The binding site on this target, a GDNF/GAS1 domain-containing protein from Euarchontoglires, is crowded with arginines around a small nonpolar patch of proline and leucine. A binder has to cover that patch while accommodating the positive charges beside it, which are costly to shield from water.

Target sequence: SASSAGGNRCVAAAEACTADAQCRQLRTEYVARCLVGAAPGDCVRSRCRRALRRFFARGPAALTHPLLFCSCADPACAERRRQTFVPACAFASPGRAPPSCLAPLERCERSPLCRPRLLAFQAACAPAPGSGNSCPQDRGRLCLHAYARLVGTAVTPNYVDNASARVAPWCDCGASGNRHEECEAFRGLFIRNSCL

Starting design, a helical minibinder of 83 residues: GEKRKKAIKLLRKAIKDNPGISPEVKSMLEMLIENLKNKPGFLENNEEGEKQLMQQLEDIADEFPEEAEFLKKVIKEARKIVQ

This is the structural model for those sequences.
Amino acid sequence: SASSAGGNRCVAAAEACTADAQCRQLRTEYVARCLVGAAPGDCVRSRCRRALRRFFARGPAALTHPLLFCSCADPACAERRRQTFVPACAFASPGRAPPSCLAPLERCERSPLCRPRLLAFQAACAPAPGSGNSCPQDRGRLCLHAYARLVGTAVTPNYVDNASARVAPWCDCGASGNRHEECEAFRGLFIRNSCL
Amino acid sequence: GEKRKKAIKLLRKAIKDNPGISPEVKSMLEMLIENLKNKPGFLENNEEGEKQLMQQLEDIADEFPEEAEFLKKVIKEARKIVQ
């Protein structure tokens, strides 16, 4: 089996989950709904998101949360990490512009499920006043938990590239018009967040 | 519109007839009522609005399994309204 030797912690986290029957069952479901498919646009986004919510809500946190922000030592692991959540639904083919971030934000604000989770994420992942750009250790743990609860919502974050661990919803602010500042403030919760 | 009024009536009756539902689920249903009140055309000739309402109800049912039987009944009646 692929081992955790070296820095391939995303592979190690997947293997640890697979060794546990409950985690394996939940992971198999989200993989089937979110990762299996030959063509772009093959995923049913709502079913993928539901499977992801179930994985993080019902799986043991010690086995599910290590898949978030895991490290990789080789390109195959890094590509797997990039595709961990909603890859067919979250990343358009090259040449397609991402939607405005205002769209998923507005959908989240109208959702009884998503809106409280986004507010909790903002609260848990805000830099402490006077701490500069650092994230206190206990804030980092609370932020990770709040982040995990966003996975499977309208604002599901995912890795933005295969070179870094940066995360954001698949959206930008190029088509925001006079609401550009509002769009960038939302995007900044992820891109300019020292606790992520 | 007729669909919007029926959906609001359904959700209000569901809350009234089931006082034992959790405060969290009650609050979520009340939020849906308020969203419907604030967007008069949301369910009228608007397939996206209909899909959003049904998805929101299904998401609540998935997150609160102890309320799933109650929410399945609400979803069944809501589906009749949006068809």

All structures and binding effects described here are computed, not measured. Each variant makes one or more swaps in the binder and is compared with the baseline, the best design up to that point.

## Variant 1: Q55→E

With Q55→E, predicted affinity rises. In binder helix 3, Q55 only grazes target S46, whereas the glutamate forms a salt bridge with target R107. Binder E58 also pairs with target R50 and binder Q52 settles against R107, although binder M31 leaves target R110. Better charge pairing is the likely benefit, and this becomes the baseline.

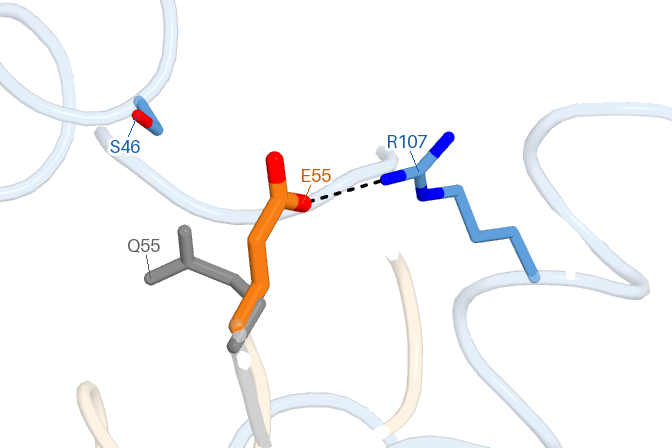
Q55→E beside target S46 and R107, with the old side chain gray, the new one orange and target residues blue. Here and below, any dashes link polar atoms that lie close in one sampled model; only those that persist from model to model count as bonds in the text.

## Variant 2: Q56→M

Q56→M comes out behind in the prediction. In helix 3, the glutamine rests on target P112 and hydrogen-bonds to the backbone of target R110. Methionine touches both residues but has no amide to make that bond, which probably outweighs the added nonpolar contact. Q56 stays.

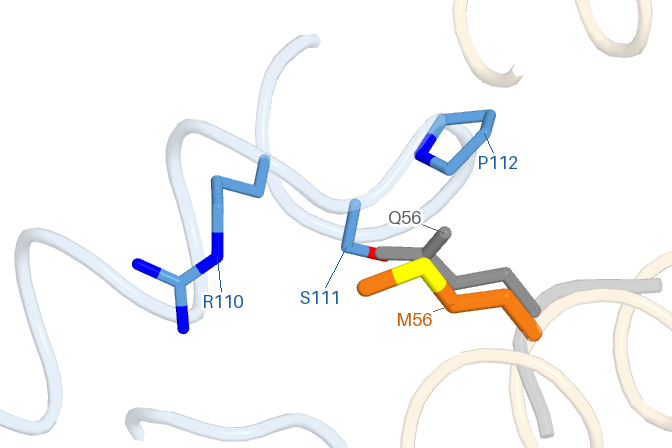
Q56→M with target R110, S111 and P112.

## Variant 3: N35→H

The calculation disfavors N35→H. Histidine at this helix 2 position keeps the asparagine's hydrogen bond to the backbone of target R110 and adds contact with that residue. However, binder E55 loses its salt bridge to target R107, so the bulkier ring may cost more elsewhere than it gains locally. N35 is kept.

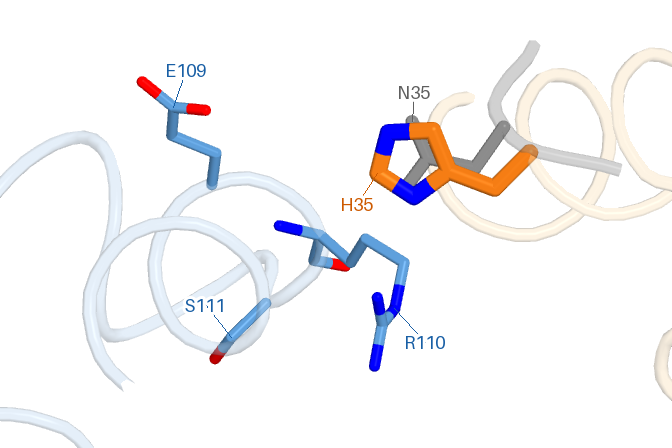
N35→H with target E109, R110 and S111.

## Variant 4: M31→F + A61→M

Together, M31→F + A61→M are predicted to be beneficial. In helix 2, M31 touches target P112 and R115, while F31 touches only P112; aromatic rings generally sit well against proline. Position 61, in helix 3, has no lasting contact with the target before or after.

The binder also shifts on the site. Its M28 leaves target L113, its L32 leaves P112, and its N35 gives up the backbone hydrogen bond to target R110. In exchange, binder E24 comes to lie against target L113 and R117, forming a salt bridge with the latter. This new seating may explain the gain, but neither swap can be credited alone. Both enter the baseline.

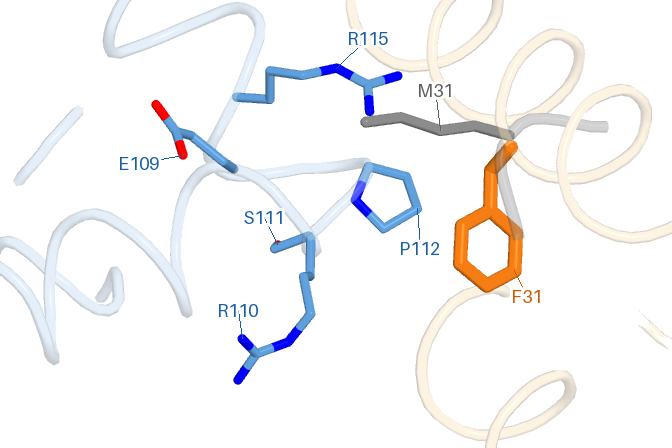
M31→F with target R110, S111, P112 and R115.

## Variant 5: D59→E

D59→E is predicted to be neutral. The helix 3 aspartate forms salt bridges with target R50 and R53. The longer glutamate keeps the R53 bridge and lies against R53 and target L113, while binder D62 gains contact with R50. Added packing seems to offset the lost R50 bridge, and the baseline retains D59.

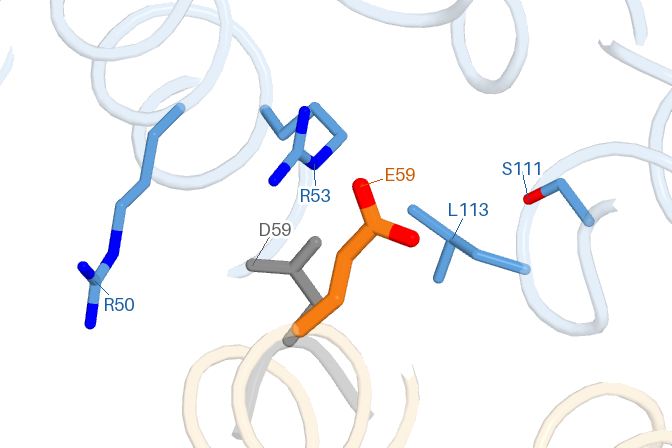
D59→E with target R50, R53 and L113.

## Variant 6: E24→K

Predicted affinity falls sharply with E24→K. In the baseline, this helix 2 glutamate lies along target L113 and R117 and forms salt bridges with R117 and R149. With lysine, the complex can no longer be modelled reliably, plausibly because a positive charge now faces those arginines. E24 stays.

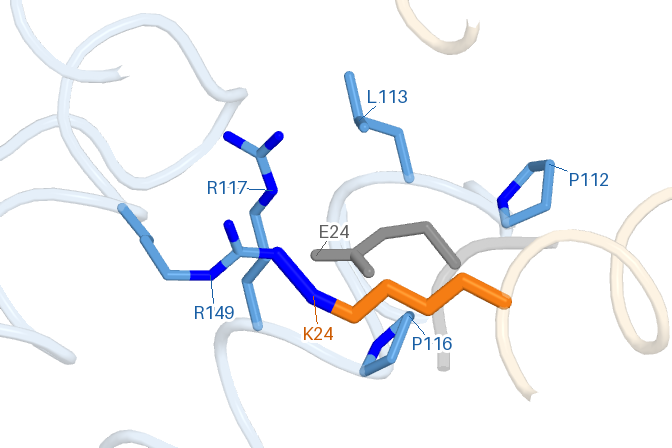
E24→K with target L113, R117 and R149.

## Variant 7: E24→K + F31→M

E24→K + F31→M comes out far behind in the prediction. It removes the acid facing target R117 and R149 and the ring on target P112, and no dependable binding mode emerges. The lysine does similar damage alone, so this says little about position 31, except that restoring methionine is no rescue. Neither swap is kept.

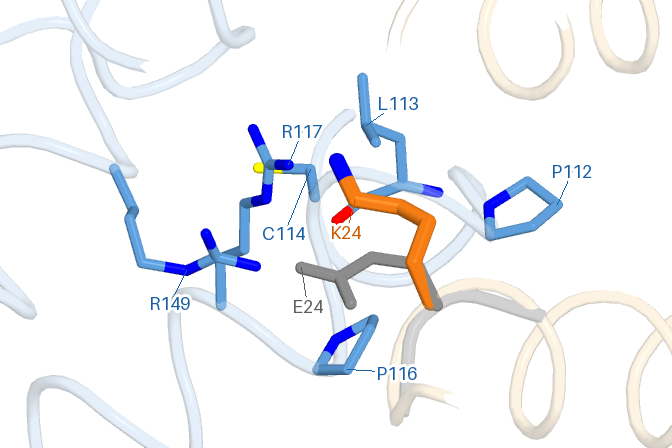
E24→K, laid onto the earlier design's pose, with target L113, R117 and R149.

## Variant 8: I60→L + E63→Y

The pair I60→L + E63→Y is strongly disfavored by the calculation. In helix 3, I60 covers target P112 and L113, and E63 forms salt bridges with target R53 and R117. The variant's placement is too uncertain to read contacts from. Replacing the acid with a bulky neutral ring is a plausible cause, but leucine's different branching could contribute. Both are dropped.

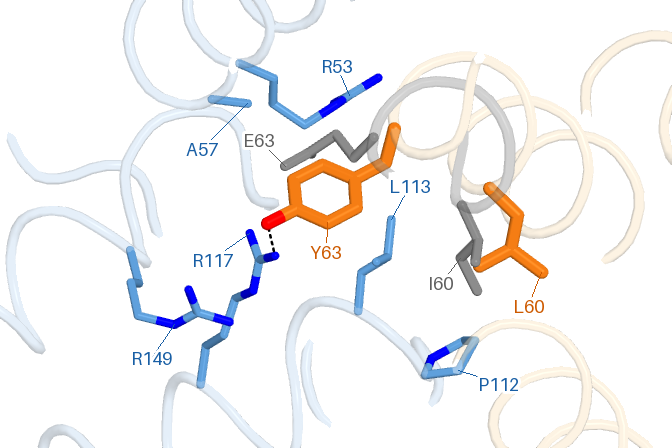
I60→L + E63→Y with target R53, P112, L113 and R117.

## Variant 9: E24→V

E24→V is predicted to be highly deleterious. Valine still touches target L113, but it loses the glutamate's contact with target R117 and the salt bridges to R117 and R149. Since a neutral residue fares badly as well as lysine, the position appears to need the acid's attraction, beyond simply avoiding repulsion. The baseline is unchanged.

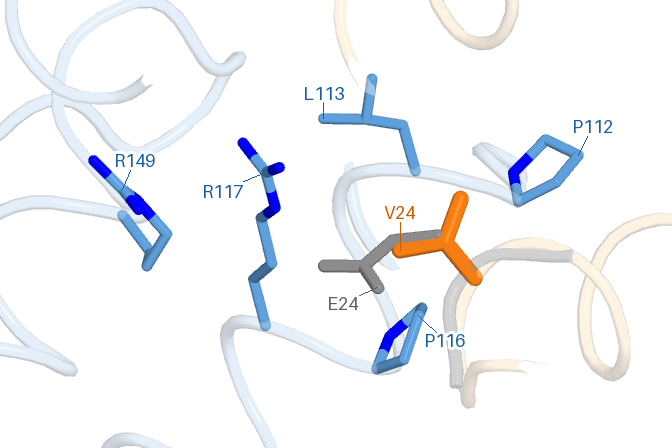
E24→V with target L113, R117 and R149.

## Variant 10: E30→D + E63→Q

Under E30→D + E63→Q, predicted affinity falls. E30, in helix 2, only brushes target R115, and aspartate makes no persistent contact. Q63 lies against target R53, A57 and L113 and hydrogen-bonds to R117, but lacks the glutamate's salt bridges. Binder D62 gains contact with target R54, while binder D59 loses its bridge to R50. The missing charge at 63 is the likelier cause, though it is not isolated. Neither swap is adopted.

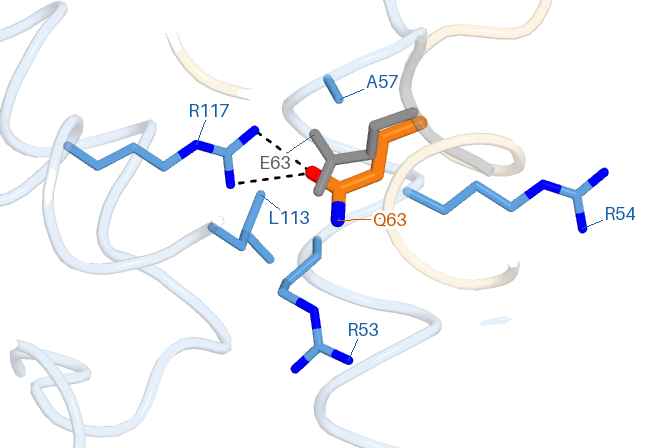
E63→Q with target R53, A57, L113 and R117.

## Variant 11: E34→Q

E34→Q leaves predicted affinity essentially unchanged. This helix 2 glutamate has only a glancing contact with target R115, and glutamine has none that lasts. An acid that is merely near an arginine seems to contribute little. The baseline keeps E34.

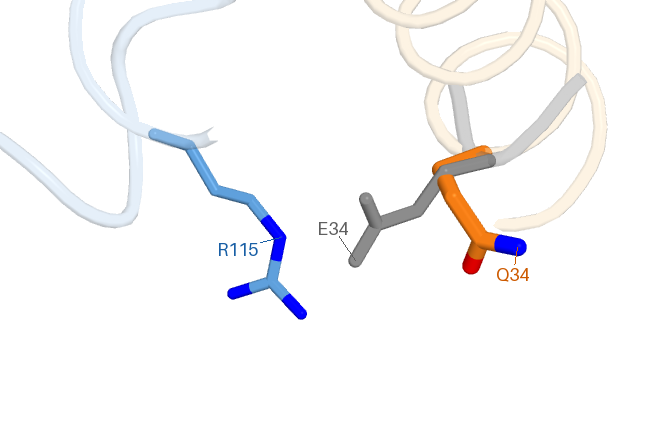
E34→Q with target R115.

## Variant 12: E24→Q + I60→L

The prediction puts E24→Q + I60→L far behind, with no trustworthy arrangement of the complex. Glutamine has glutamate's length but no charge to pair with target R117 and R149, while leucine reshapes the side chain covering target P112 and L113. The other swaps at 24 suggest that losing the charge could suffice, leaving leucine's effect unknown. Both are set aside.

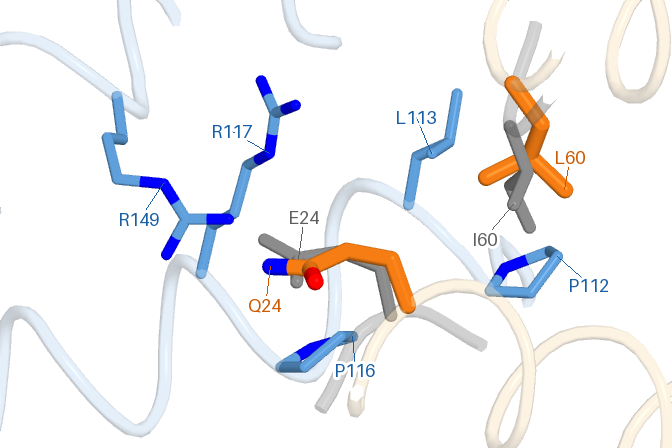
E24→Q + I60→L with target P112, L113, R117 and R149.

## Variant 13: E24→D + E63→Y

For E24→D + E63→Y, predicted affinity falls steeply, and the binder cannot be placed with confidence. Both original glutamates pair with target R117. Aspartate keeps the charge with less reach, and tyrosine removes it. Tyrosine also appears in the heavily disfavored variant 8, so this result cannot show whether aspartate alone would serve at 24. Both glutamates remain.

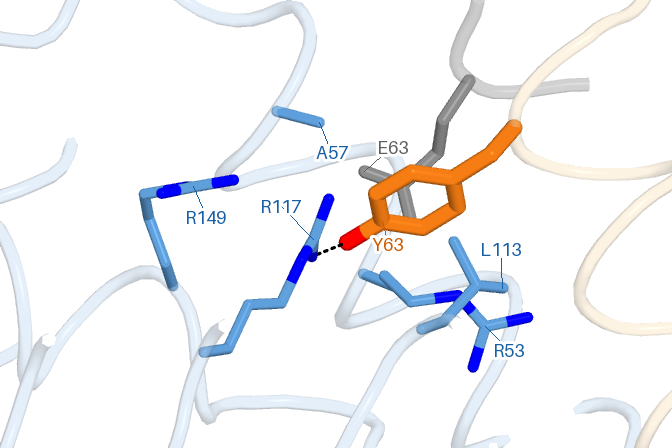
E63→Y with target R53, A57, L113 and R117.

## Variant 14: F64→W

The calculation heavily disfavors F64→W. In the loop after helix 3, F64 lightly touches target L113, R117 and R149, whereas tryptophan only skims R149. Binder E63 loses its contact and salt bridge with target R53, and binder E24 no longer lies against R117. New contacts from binder D62 to target R54 and from E63 to target A57 apparently do not compensate. The larger ring may displace the nearby acids, and F64 is retained.

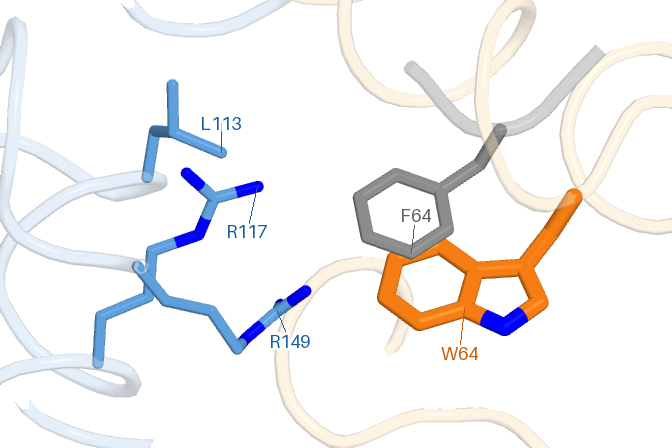
F64→W with target L113, R117 and R149.

## Variant 15: S27→Y + F64→D

S27→Y + F64→D is predicted to be severely deleterious. The small helix 2 serine nestles against target P112 and P116, hydrogen-bonding to the P112 backbone and to target R115. Tyrosine may not fit there, and aspartate at 64 removes a ring that could support the binder's own fold. No reliable complex is predicted, and the effects cannot be separated. Neither swap is carried forward.

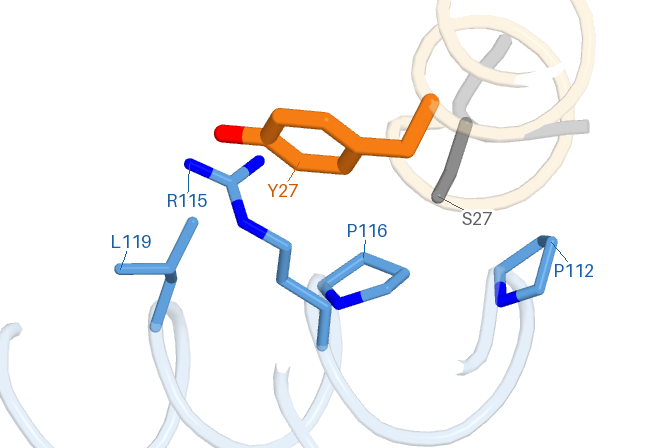
S27→Y with target P112, R115 and P116.

## The final design and what the target wants

The best design overall is variant 4, carrying Q55→E + M31→F + A61→M. It comes out far ahead of the start in the prediction, and its interface is modelled with confidence.

Final sequence: GEKRKKAIKLLRKAIKDNPGISPEVKSMLEFLIENLKNKPGFLENNEEGEKQLMEQLEDIMDEFPEEAEFLKKVIKEARKIVQ

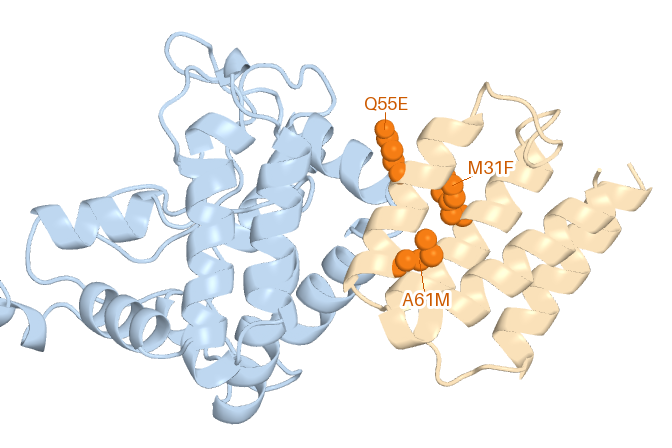
The whole final complex, with the target pale blue, the binder pale orange and side chains that differ from the start as orange spheres.

The predictions favor acids that pair directly with the target's arginines. The clearest case is binder E24, facing R117 and R149. Along binder helix 3, D59 pairs with R50 and R53, D62 with R54 and R58, and E63 with R53 and R117; glutamate serves about equally well at 59. Binder E55 is favored when introduced, although its bridge to target R107 is not part of the final interface.

Inside this charged rim, binder M28, F31 and I60 provide nonpolar cover for target P112, with I60 extending to L113. The predictions prefer glutamine to methionine at binder position 56, also against P112. Binder S27 supplies a small hydrogen-bonding side chain there, though it is never varied alone.

The calculations argue against lysine or valine at binder position 24 and tryptophan at 64 and, less directly, against removing the charge at 63 or adding bulk at 27. Extra contact is generally not favored when it costs an existing salt bridge or hydrogen bond.